# Designing a minibinder for a bacterial purine nucleoside phosphorylase

The surface covered by this binder ran from an exposed helical patch, across a methionine-bearing loop, to a pocket lined by strands and polar loops. It belonged to a bacterial DeoD-type purine nucleoside phosphorylase, an enzyme of purine salvage. The binder was a 74-residue helical miniprotein.

Target sequence: MSTPHIRANTGEIAKTVIMPGDPLRAKFIAENYLKDYKIINDIRNMLGYTGLYKGVEITVLGSGMGVGSMGIYSYELFNFYNVENIIRAGSSGSISKKLPLNKILLAMGASTNSGYAKQYKLPGDYSAICDFSILYSAYNTAKELNLDVLVGNILTSDTFYTDDKENDLVWNKMDVLAVEMEAAALYMNAARAGKKALCMTTVSDNILTGEGLSAQDRQTGFKNMISLALETGIKL

Starting binder: GEERKEEIRKELDEYLESLKERLKENPNLDPEDLEEEFLDFFEERFGEDLSEEEFWIYDEHYDKFEAIFYRGAR

Modelled complex:
């Protein structure tokens, strides 16, 4: 039985889903890393595929950009497809000297300027955090792969076109290391459903310096992060 | 080959410049709608059968598209 945004039938989605933001990255992952993969979604071009990685069933599905899109897809995955684990594998911009270009950040927590948590009507501020068991597995898997990773806090930004150029940088005084657009919604949906999530990102640009990755470093960094995501995913 | 890769780069560069101009004129456009437009544009123009080199050109431009919405972060 399909859902409004996902065409797949019950049983066509694995218990562990890897979500890049870009649906064409999901296609690339399926074509280059999964065996016997089958398309499980093409609604609104949010491409998704289920296949085998080292004999273990894994789904890759684009999340789209922003808390709204991630909120829709992760909600349907967790609540209607019995997904247990979602690993976001995305890109981020560094706002900290601790976090250089092409470094993989495992986002232990996700601060946000989004109103996404308002729907829960909590009488205070919510701490959007990852699942420790997935984080622990990813950290140790990174060591097995000889990948240098950093664990820390990320900002999920919902602000566009701000005139205040220091708006993102102010978060660094509370040791927030990078900016992206989806992690907090994923973490909140996981918590609300009693499920598990981790966001990992490759640093694609440095907001402090204005520097970005070369074309070659981007390719290497993406492949390293996807290997980490897949190797972690098959252990869950 | 080389002509298709250059065509992809040129059309994506032009698309992103046009998008920046649209956002100057209407800064309230919804980024999620714009992402759908970008993905539809690319599929309709070039399809989904990309060589690895063509994919990386596309992927570079998707990052640039995203970066438009990090405004002030660059």
């Amino acid at each position: 039985m399909s859902t409004p945004h996902i065409r797949a039938n019950t049983g066509e989605i694995a218990k562990t889903v890897i979500m890049p933001g870009d649906p064409l990255r999901a296609k690339f992952i399926a074509e280059n890393y999964l065996k016997d993969y089958k398309i499980i979604n093409d609604i609104r071009n949010m491409l998704g595929y289920t296949g085998l990685y080292k004999g273990v069933e894994i789904t890759v599905l684009g999340s789209g950009m922003g808390v709204g899109s991630m909120g829709i897809y992760s909600y349907e995955l967790f609540n209607f497809y019995n997904v247990e684990n979602i690993i976001r594998a995305g890109s981020s911009g560094s706002i900290s000297k601790k976090l250089p270009l092409n470094k993989i950040l495992l986002a232990m927590g996700a601060s946000t300027n989004s109103g996404y948590a308002k729907q829960y009507k909590l009488p205070g501020d919510y701490s959007a955090i990852c699942d420790f068991s997935i984080l622990y597995s990813a950290y140790n898997t990174a060591k097995e792969l000889n990948l240098d990773v950093l664990v820390g806090n990320i900002l999920t930004s919902d602000t566009f076109y701000t005139d205040d150029k220091e708006n993102d940088l102010v978060w660094n005084k509370m040791d927030v290391l990078a900016v992206e657009m989806e992690a907090a919604a994923l973490y909140m949906n996981a918590a609300r459903a009693g499920k598990k999530a981790l966001c990992m990102t490759t640093v694609s640009d440095n907001i402090l310096t204005g520097e970005g990755l070369s074309a070659q470093d981007r390719q290497t960094g993406f492949k390293n992060m996807i290997s980490l995501a897949l190797e972690t995913g098959i252990k869950l | 080959g080389e002509e298709r890769k250059e065509e992809i780069r040129k059309e994506l560069d032009e698309y992103l410049e046009s998008l920046k101009e649209r956002l100057k004129e209407n800064p309230n456009l919804d980024p999620e709608d714009l992402e759908e437009e970008f993905l539809d544009f690319f599929e309709e123009r070039f399809g989904e059968d990309l060589s690895e080199e063509e994919f990386w050109i596309y992927d570079e431009h998707y990052d640039k598209f995203e970066a438009i919405f990090y405004r002030g972060a660059r």

Nobody measured binding here: every structure and effect came from a prediction model. In each round, a script made substitutions in the baseline, the best design so far, and they were carried forward only if the variant improved on it.

## Helix 3 and the target's helical patch

Round 1 introduced E52P+F55K, which was expected to reduce affinity greatly. In the baseline, binder E52 lay against target F28 and formed a salt bridge with K223, while binder F55 rested on target L24, R25 and F28. The variant could not be placed reliably. Proline may have disturbed helix 3, and lysine probably suited that partly greasy, partly positive patch poorly.

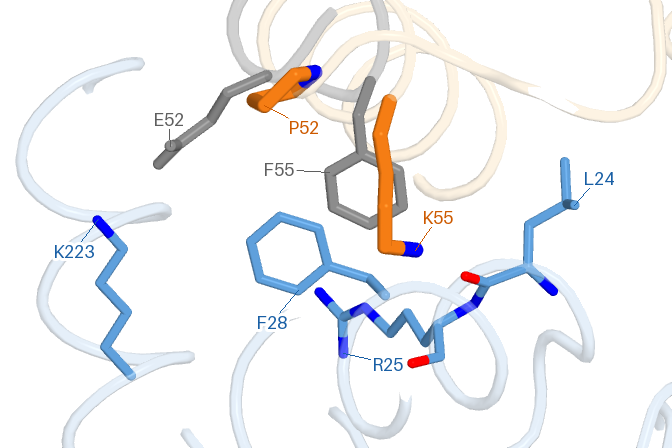
F55K and E52P, overlaid on the earlier pose near target L24, R25, F28 and K223, with old side chains gray, new ones orange and target residues blue. Here and below, any dashes link polar atoms that lie close in one sampled model; the discussion ignores those that don't recur across predictions.

With L23V+W56N in round 2, the binder was less likely to bind, by the model. Valine in helix 1 preserved the contact with target Y161. Binder W56, however, had spanned target F28, Q219 and F222, and asparagine reached only Q219. Losing aromatic contact seemed the likelier cost.

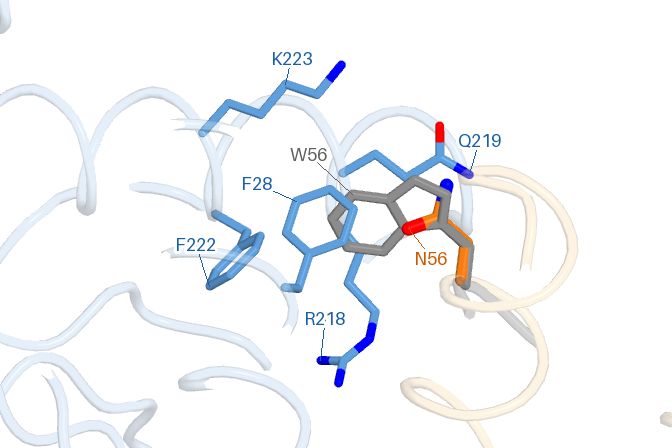
W56N beside target F28, Q219 and F222.

Round 3 tested Y62R+R74M, and affinity was expected to fall. Binder Y62 had leaned on target D22, whereas arginine only grazed D22 and M65 despite its complementary charge. Methionine at the binder's C-terminus lost a faint contact with target G210. The pose also shifted, separating binder P31 from target F160, so the cause was hard to localize.

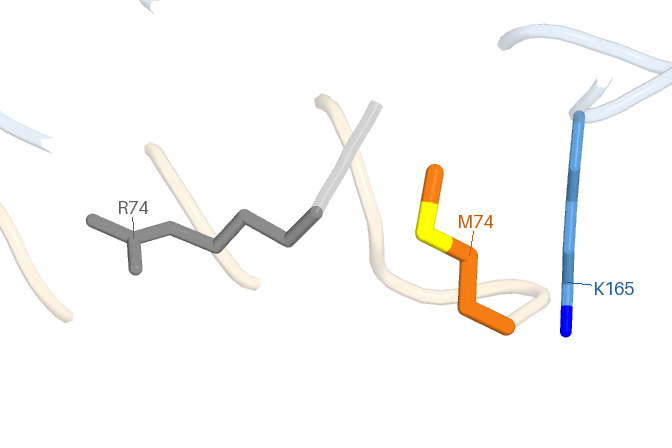
R74M near target K165, with the old binder overlaid on the new pose.

E52G+R74P, in round 4, was also expected to reduce affinity. Neither new residue stayed in touch with the target, so binder position 52 gave up both target F28 and the K223 salt bridge. Since binder R74 had made little contact, that loss and glycine's poor helix propensity offered the simpler explanation.

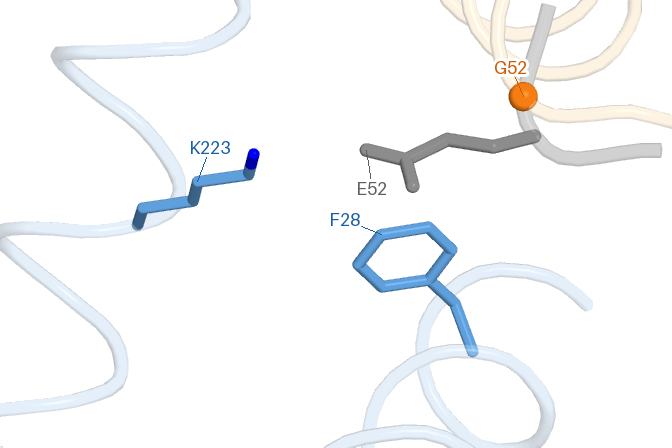
E52G beside target F28 and K223.

## The pocket and the neighboring loops

Round 5 brought E35A+Y70R, which was expected to enhance affinity and became the baseline. Binder Y70 had sat against target V179 and M181. Arginine instead lay along target S92, hydrogen-bonded to S204 and formed a salt bridge with D205, plausibly suiting the pocket's polar side. In helix 2, alanine still touched target M65 but gave up contact with G64 and a hydrogen bond to the M65 backbone. The two contributions could not be separated.

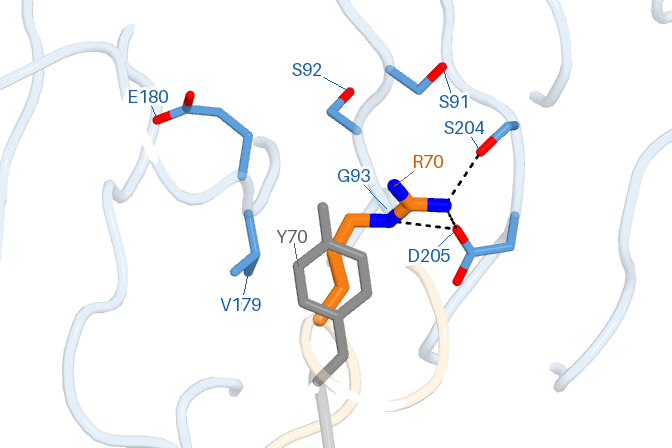
Y70R among target S92, V179, S204 and D205.

The model judged L23Q+F55N, in round 6, far less likely to bind and found no dependable pose. Binder L23 had been touching target F160 and Y161, and binder F55 had covered target L24, R25 and F28. Polar amides probably served both patches poorly as replacements for hydrophobic side chains.

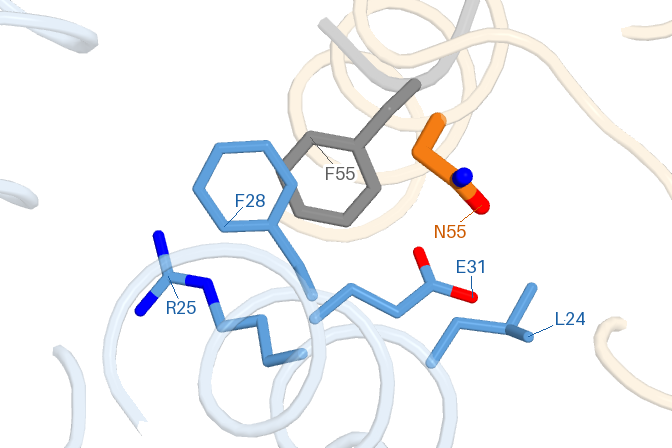
F55N overlaid on the earlier pose near target L24, R25 and F28.

In round 7, Y62W+F69L was expected to reduce affinity. Tryptophan extended the binder's contact from target D22 to G21 and M65, but leucine merely brushed target M65, F160 and M181, where binder F69 had fitted closely. Binder D63 and R70 also lost their hydrogen bonds to target S204. Extra bulk at one site apparently did not make up for a looser fit nearby.

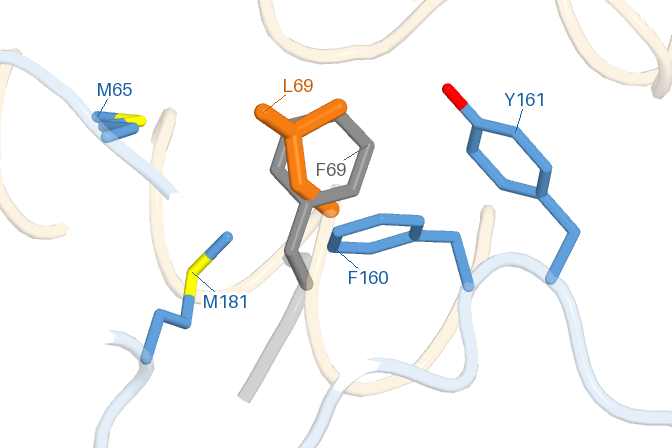
F69L among target M65, F160, Y161 and M181.

## The target-facing side of helix 3

A large drop in affinity was expected from P27F+F55L in round 8, and the binder's placement became uncertain. Binder P27, in a loop, had touched target Y161, and replacing it removed a backbone constraint. Leucine kept binder position 55 hydrophobic but lacked the flat ring that had met target L24, R25 and F28. Either change could have been responsible.

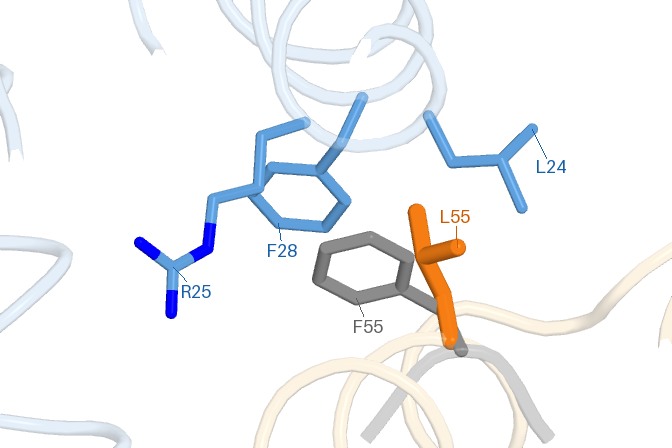
F55L beside target L24, R25 and F28.

Round 9 paired W56Q+D63Y, leaving the binder much less likely to bind, by the model. No convincing complex emerged. The substitutions removed the binder's tryptophan from target F28, Q219 and F222, along with an aspartate that had hydrogen-bonded to target S204 and paired with R218. Aromatic contact and charge pairing were thus probably lost together.

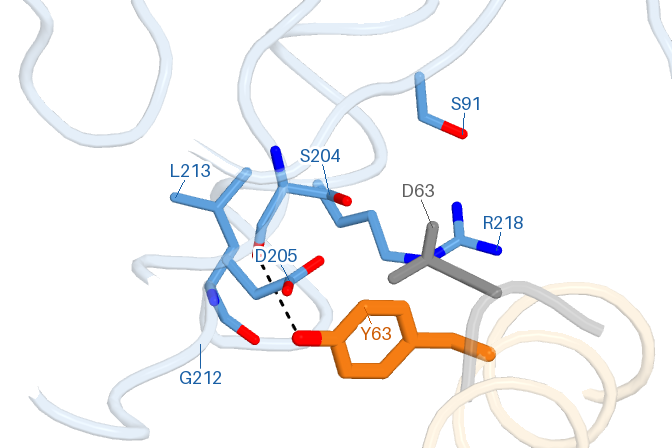
D63Y near target S91, S204, D205 and R218.

W56F+D59H followed in round 10 and was expected to reduce affinity sharply. Again the model could not settle on a pose. Phenylalanine offered the target's F28 and F222 a smaller ring. Binder D59 had formed a salt bridge with target R25 while lying close to the like-charged D22, and histidine may have been too bulky for that spot.

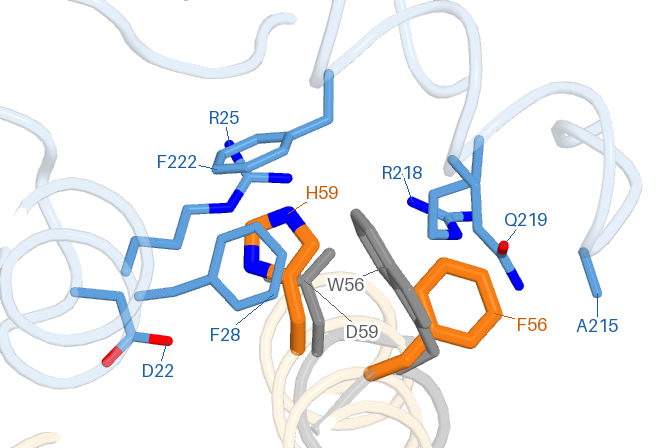
W56F and D59H overlaid on the earlier pose near target D22, R25, F28 and F222.

For I68P+A73G in round 11, the model made binding far less likely, with no trustworthy pose. Binder I68 had touched target F160, and the backbone of binder A73 had hydrogen-bonded to that residue's backbone. Proline probably disrupted helix 3, while glycine may have loosened the tail.

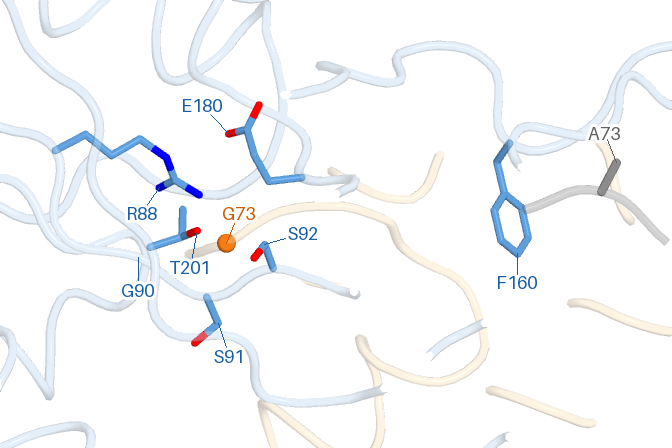
A73G overlaid on the earlier pose near target S91, S92 and F160.

Round 12 made D33E+D59S, which was expected to enhance affinity and was kept. Binder position 33 had no lasting target contact in either form. Serine replaced the salt bridge to target R25 with hydrogen bonds and removed a negative charge near target D22. Meanwhile, binder D63 paired with target R25 and switched its hydrogen bond from S204 to S91, and binder E60 met target R218. A small, neutral side chain plausibly eased repulsion while leaving R25 well partnered.

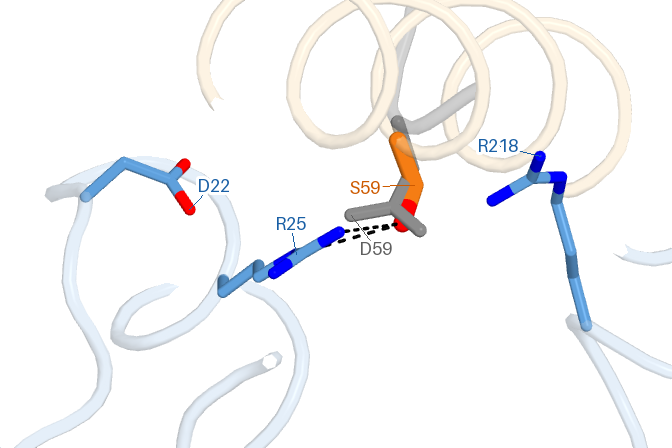
D59S beside target D22, R25 and R218.

## Around target D22, P23 and L24

F42W+Y62Q, in round 13, was less likely to bind, according to the model. Binder position 42 in helix 2 still touched target L24, and position 62 still touched target D22. The contacts did not explain the decline.

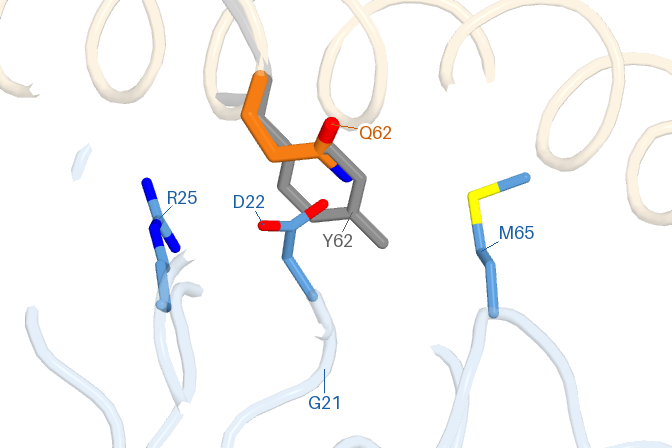
Y62Q near target G21, D22, R25 and M65.

Round 14 tried L50V+F55Y, and the expected loss of affinity was large. Valine in the binder's loop dropped a slight contact with target L24. Tyrosine kept target R25 and F28 and also touched L24, but binder D49 lost its salt bridge with target K27, and binder E32 left target M65 and G66. The added hydroxyl or the altered loop may have changed how the binder sat.

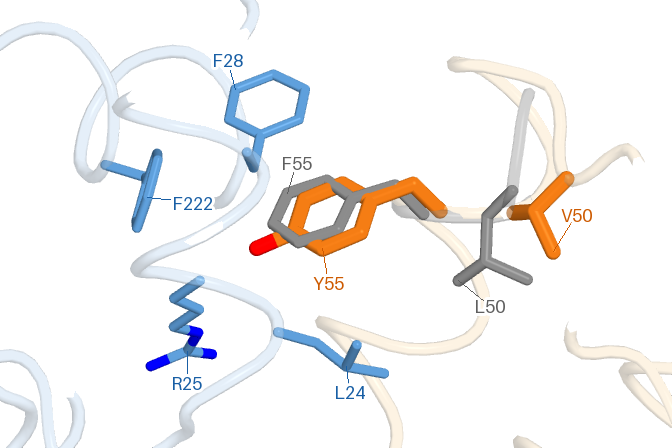
F55Y and L50V near target L24, R25, F28 and F222.

After L39G+Y58N in round 15, the model considered binding much less likely. Glycine abandoned the contact between binder L39 and target P23. Asparagine preserved binder Y58's hydrogen bond to target D22 but not the ring's close fit against D22 and L24. Nonpolar contact therefore seemed important here, although glycine could also have weakened helix 2.

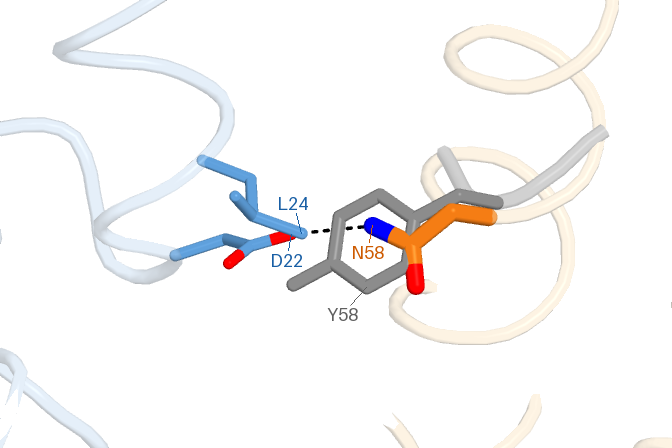
Y58N beside target D22 and L24.

E43M+E48T, in round 16, was expected to enhance affinity and became the baseline. Both binder glutamates had been making only glancing contacts. Methionine in helix 2 settled against target P23, L24 and N45, while threonine in the following loop fitted against target L24, K27 and L47. Uncharged side chains probably covered this largely nonpolar patch better.

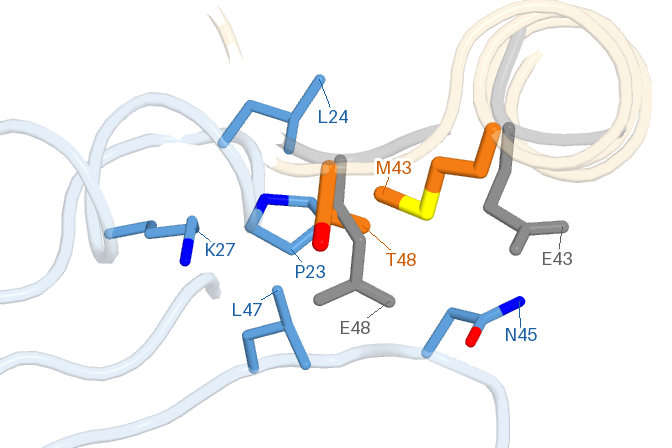
E48T and E43M against target P23, L24, K27, N45 and L47.

## From the helical patch to the pocket

Round 17 combined E36F+W56F, which was expected to leave affinity about the same, so neither substitution was kept. Binder F36 made new contacts with target R44 and M46, and binder F56 retained the tryptophan's contacts with target F28, Q219, F222 and K223. This cast suspicion on D59H in round 10, although the baseline had changed and F36 might have masked a cost.

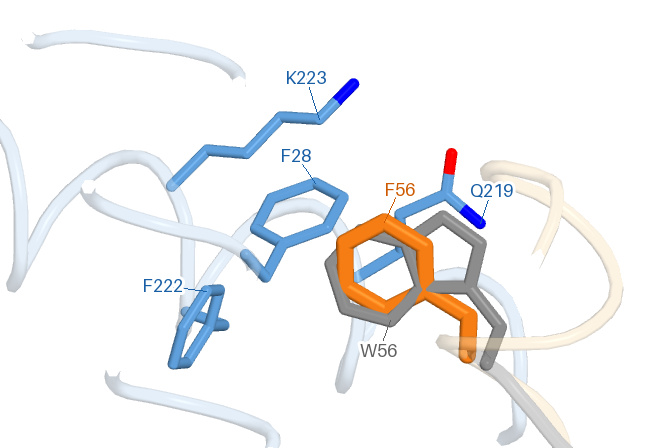
W56F against target F28, Q219, F222 and K223.

With F55Y+R70K in round 18, affinity was expected to decrease. Tyrosine still touched target R25 and F28. Lysine kept the salt bridge to target D205 but exchanged S92 and S204 for S91 and M181, and binder M43 lost target P23. Arginine's broader hydrogen-bonding group may have suited the pocket better, but F55Y could equally have been the cause.

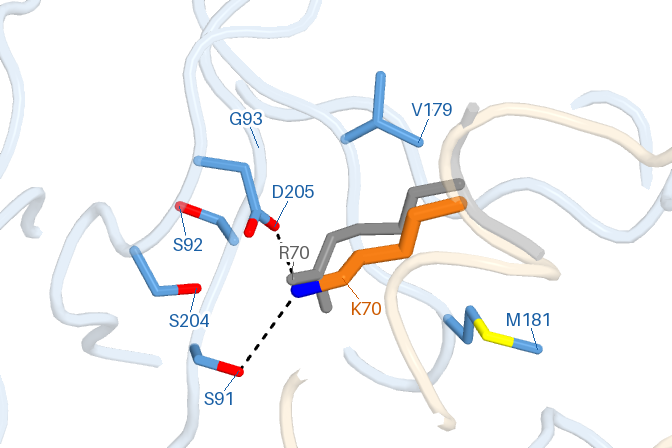
R70K among target S91, S92, M181, S204 and D205.

## What the target asked of a binder

The best design was the round 16 baseline, carrying D33E+E35A+E43M+E48T+D59S+Y70R. By the model, it was far more likely to bind than the starting design, and its interface was predicted with confidence.

Final binder: GEERKEEIRKELDEYLESLKERLKENPNLDPEELAEEFLDFFMERFGTDLSEEEFWIYSEHYDKFEAIFRRGAR

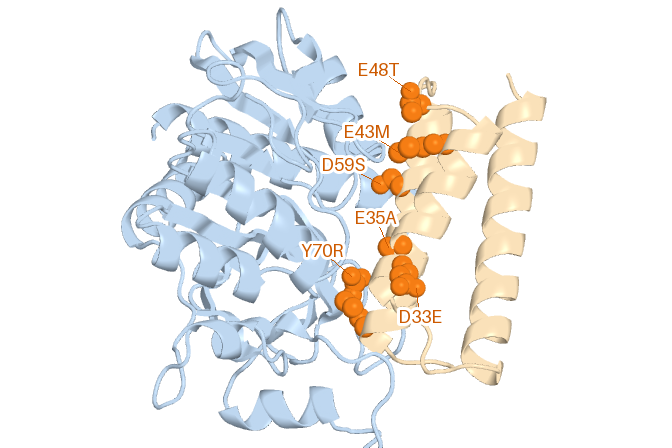
The final complex, with the target pale blue, the binder pale orange and side chains that differ from the start as orange spheres.

Because substitutions always came in pairs, preferences at single positions remained inferences. The predictions favored an aromatic face on binder helix 3: F55 against target R25 and F28, tryptophan or perhaps phenylalanine at 56 against target F28 and F222, Y58 and Y62 at target D22, and F69 against target M65, F160 and M181. Around target P23, L24 and L47, they favored uncharged binder side chains with nonpolar surface, namely L39, F42, M43 and T48.

For the polar sites, the predictions favored small, neutral S59 on the binder near target D22 and R25. They also favored binder D63 against target R25 and R218, binder E52 against target K223, and binder R70 reaching target S204 and D205.

The changes to avoid, by the model, were proline or glycine within the binding helices, amides in place of the aromatic residues, and replacement of binder F55 or Y62. Every variant that altered either of those two positions fared worse, even when the new side chain was also aromatic.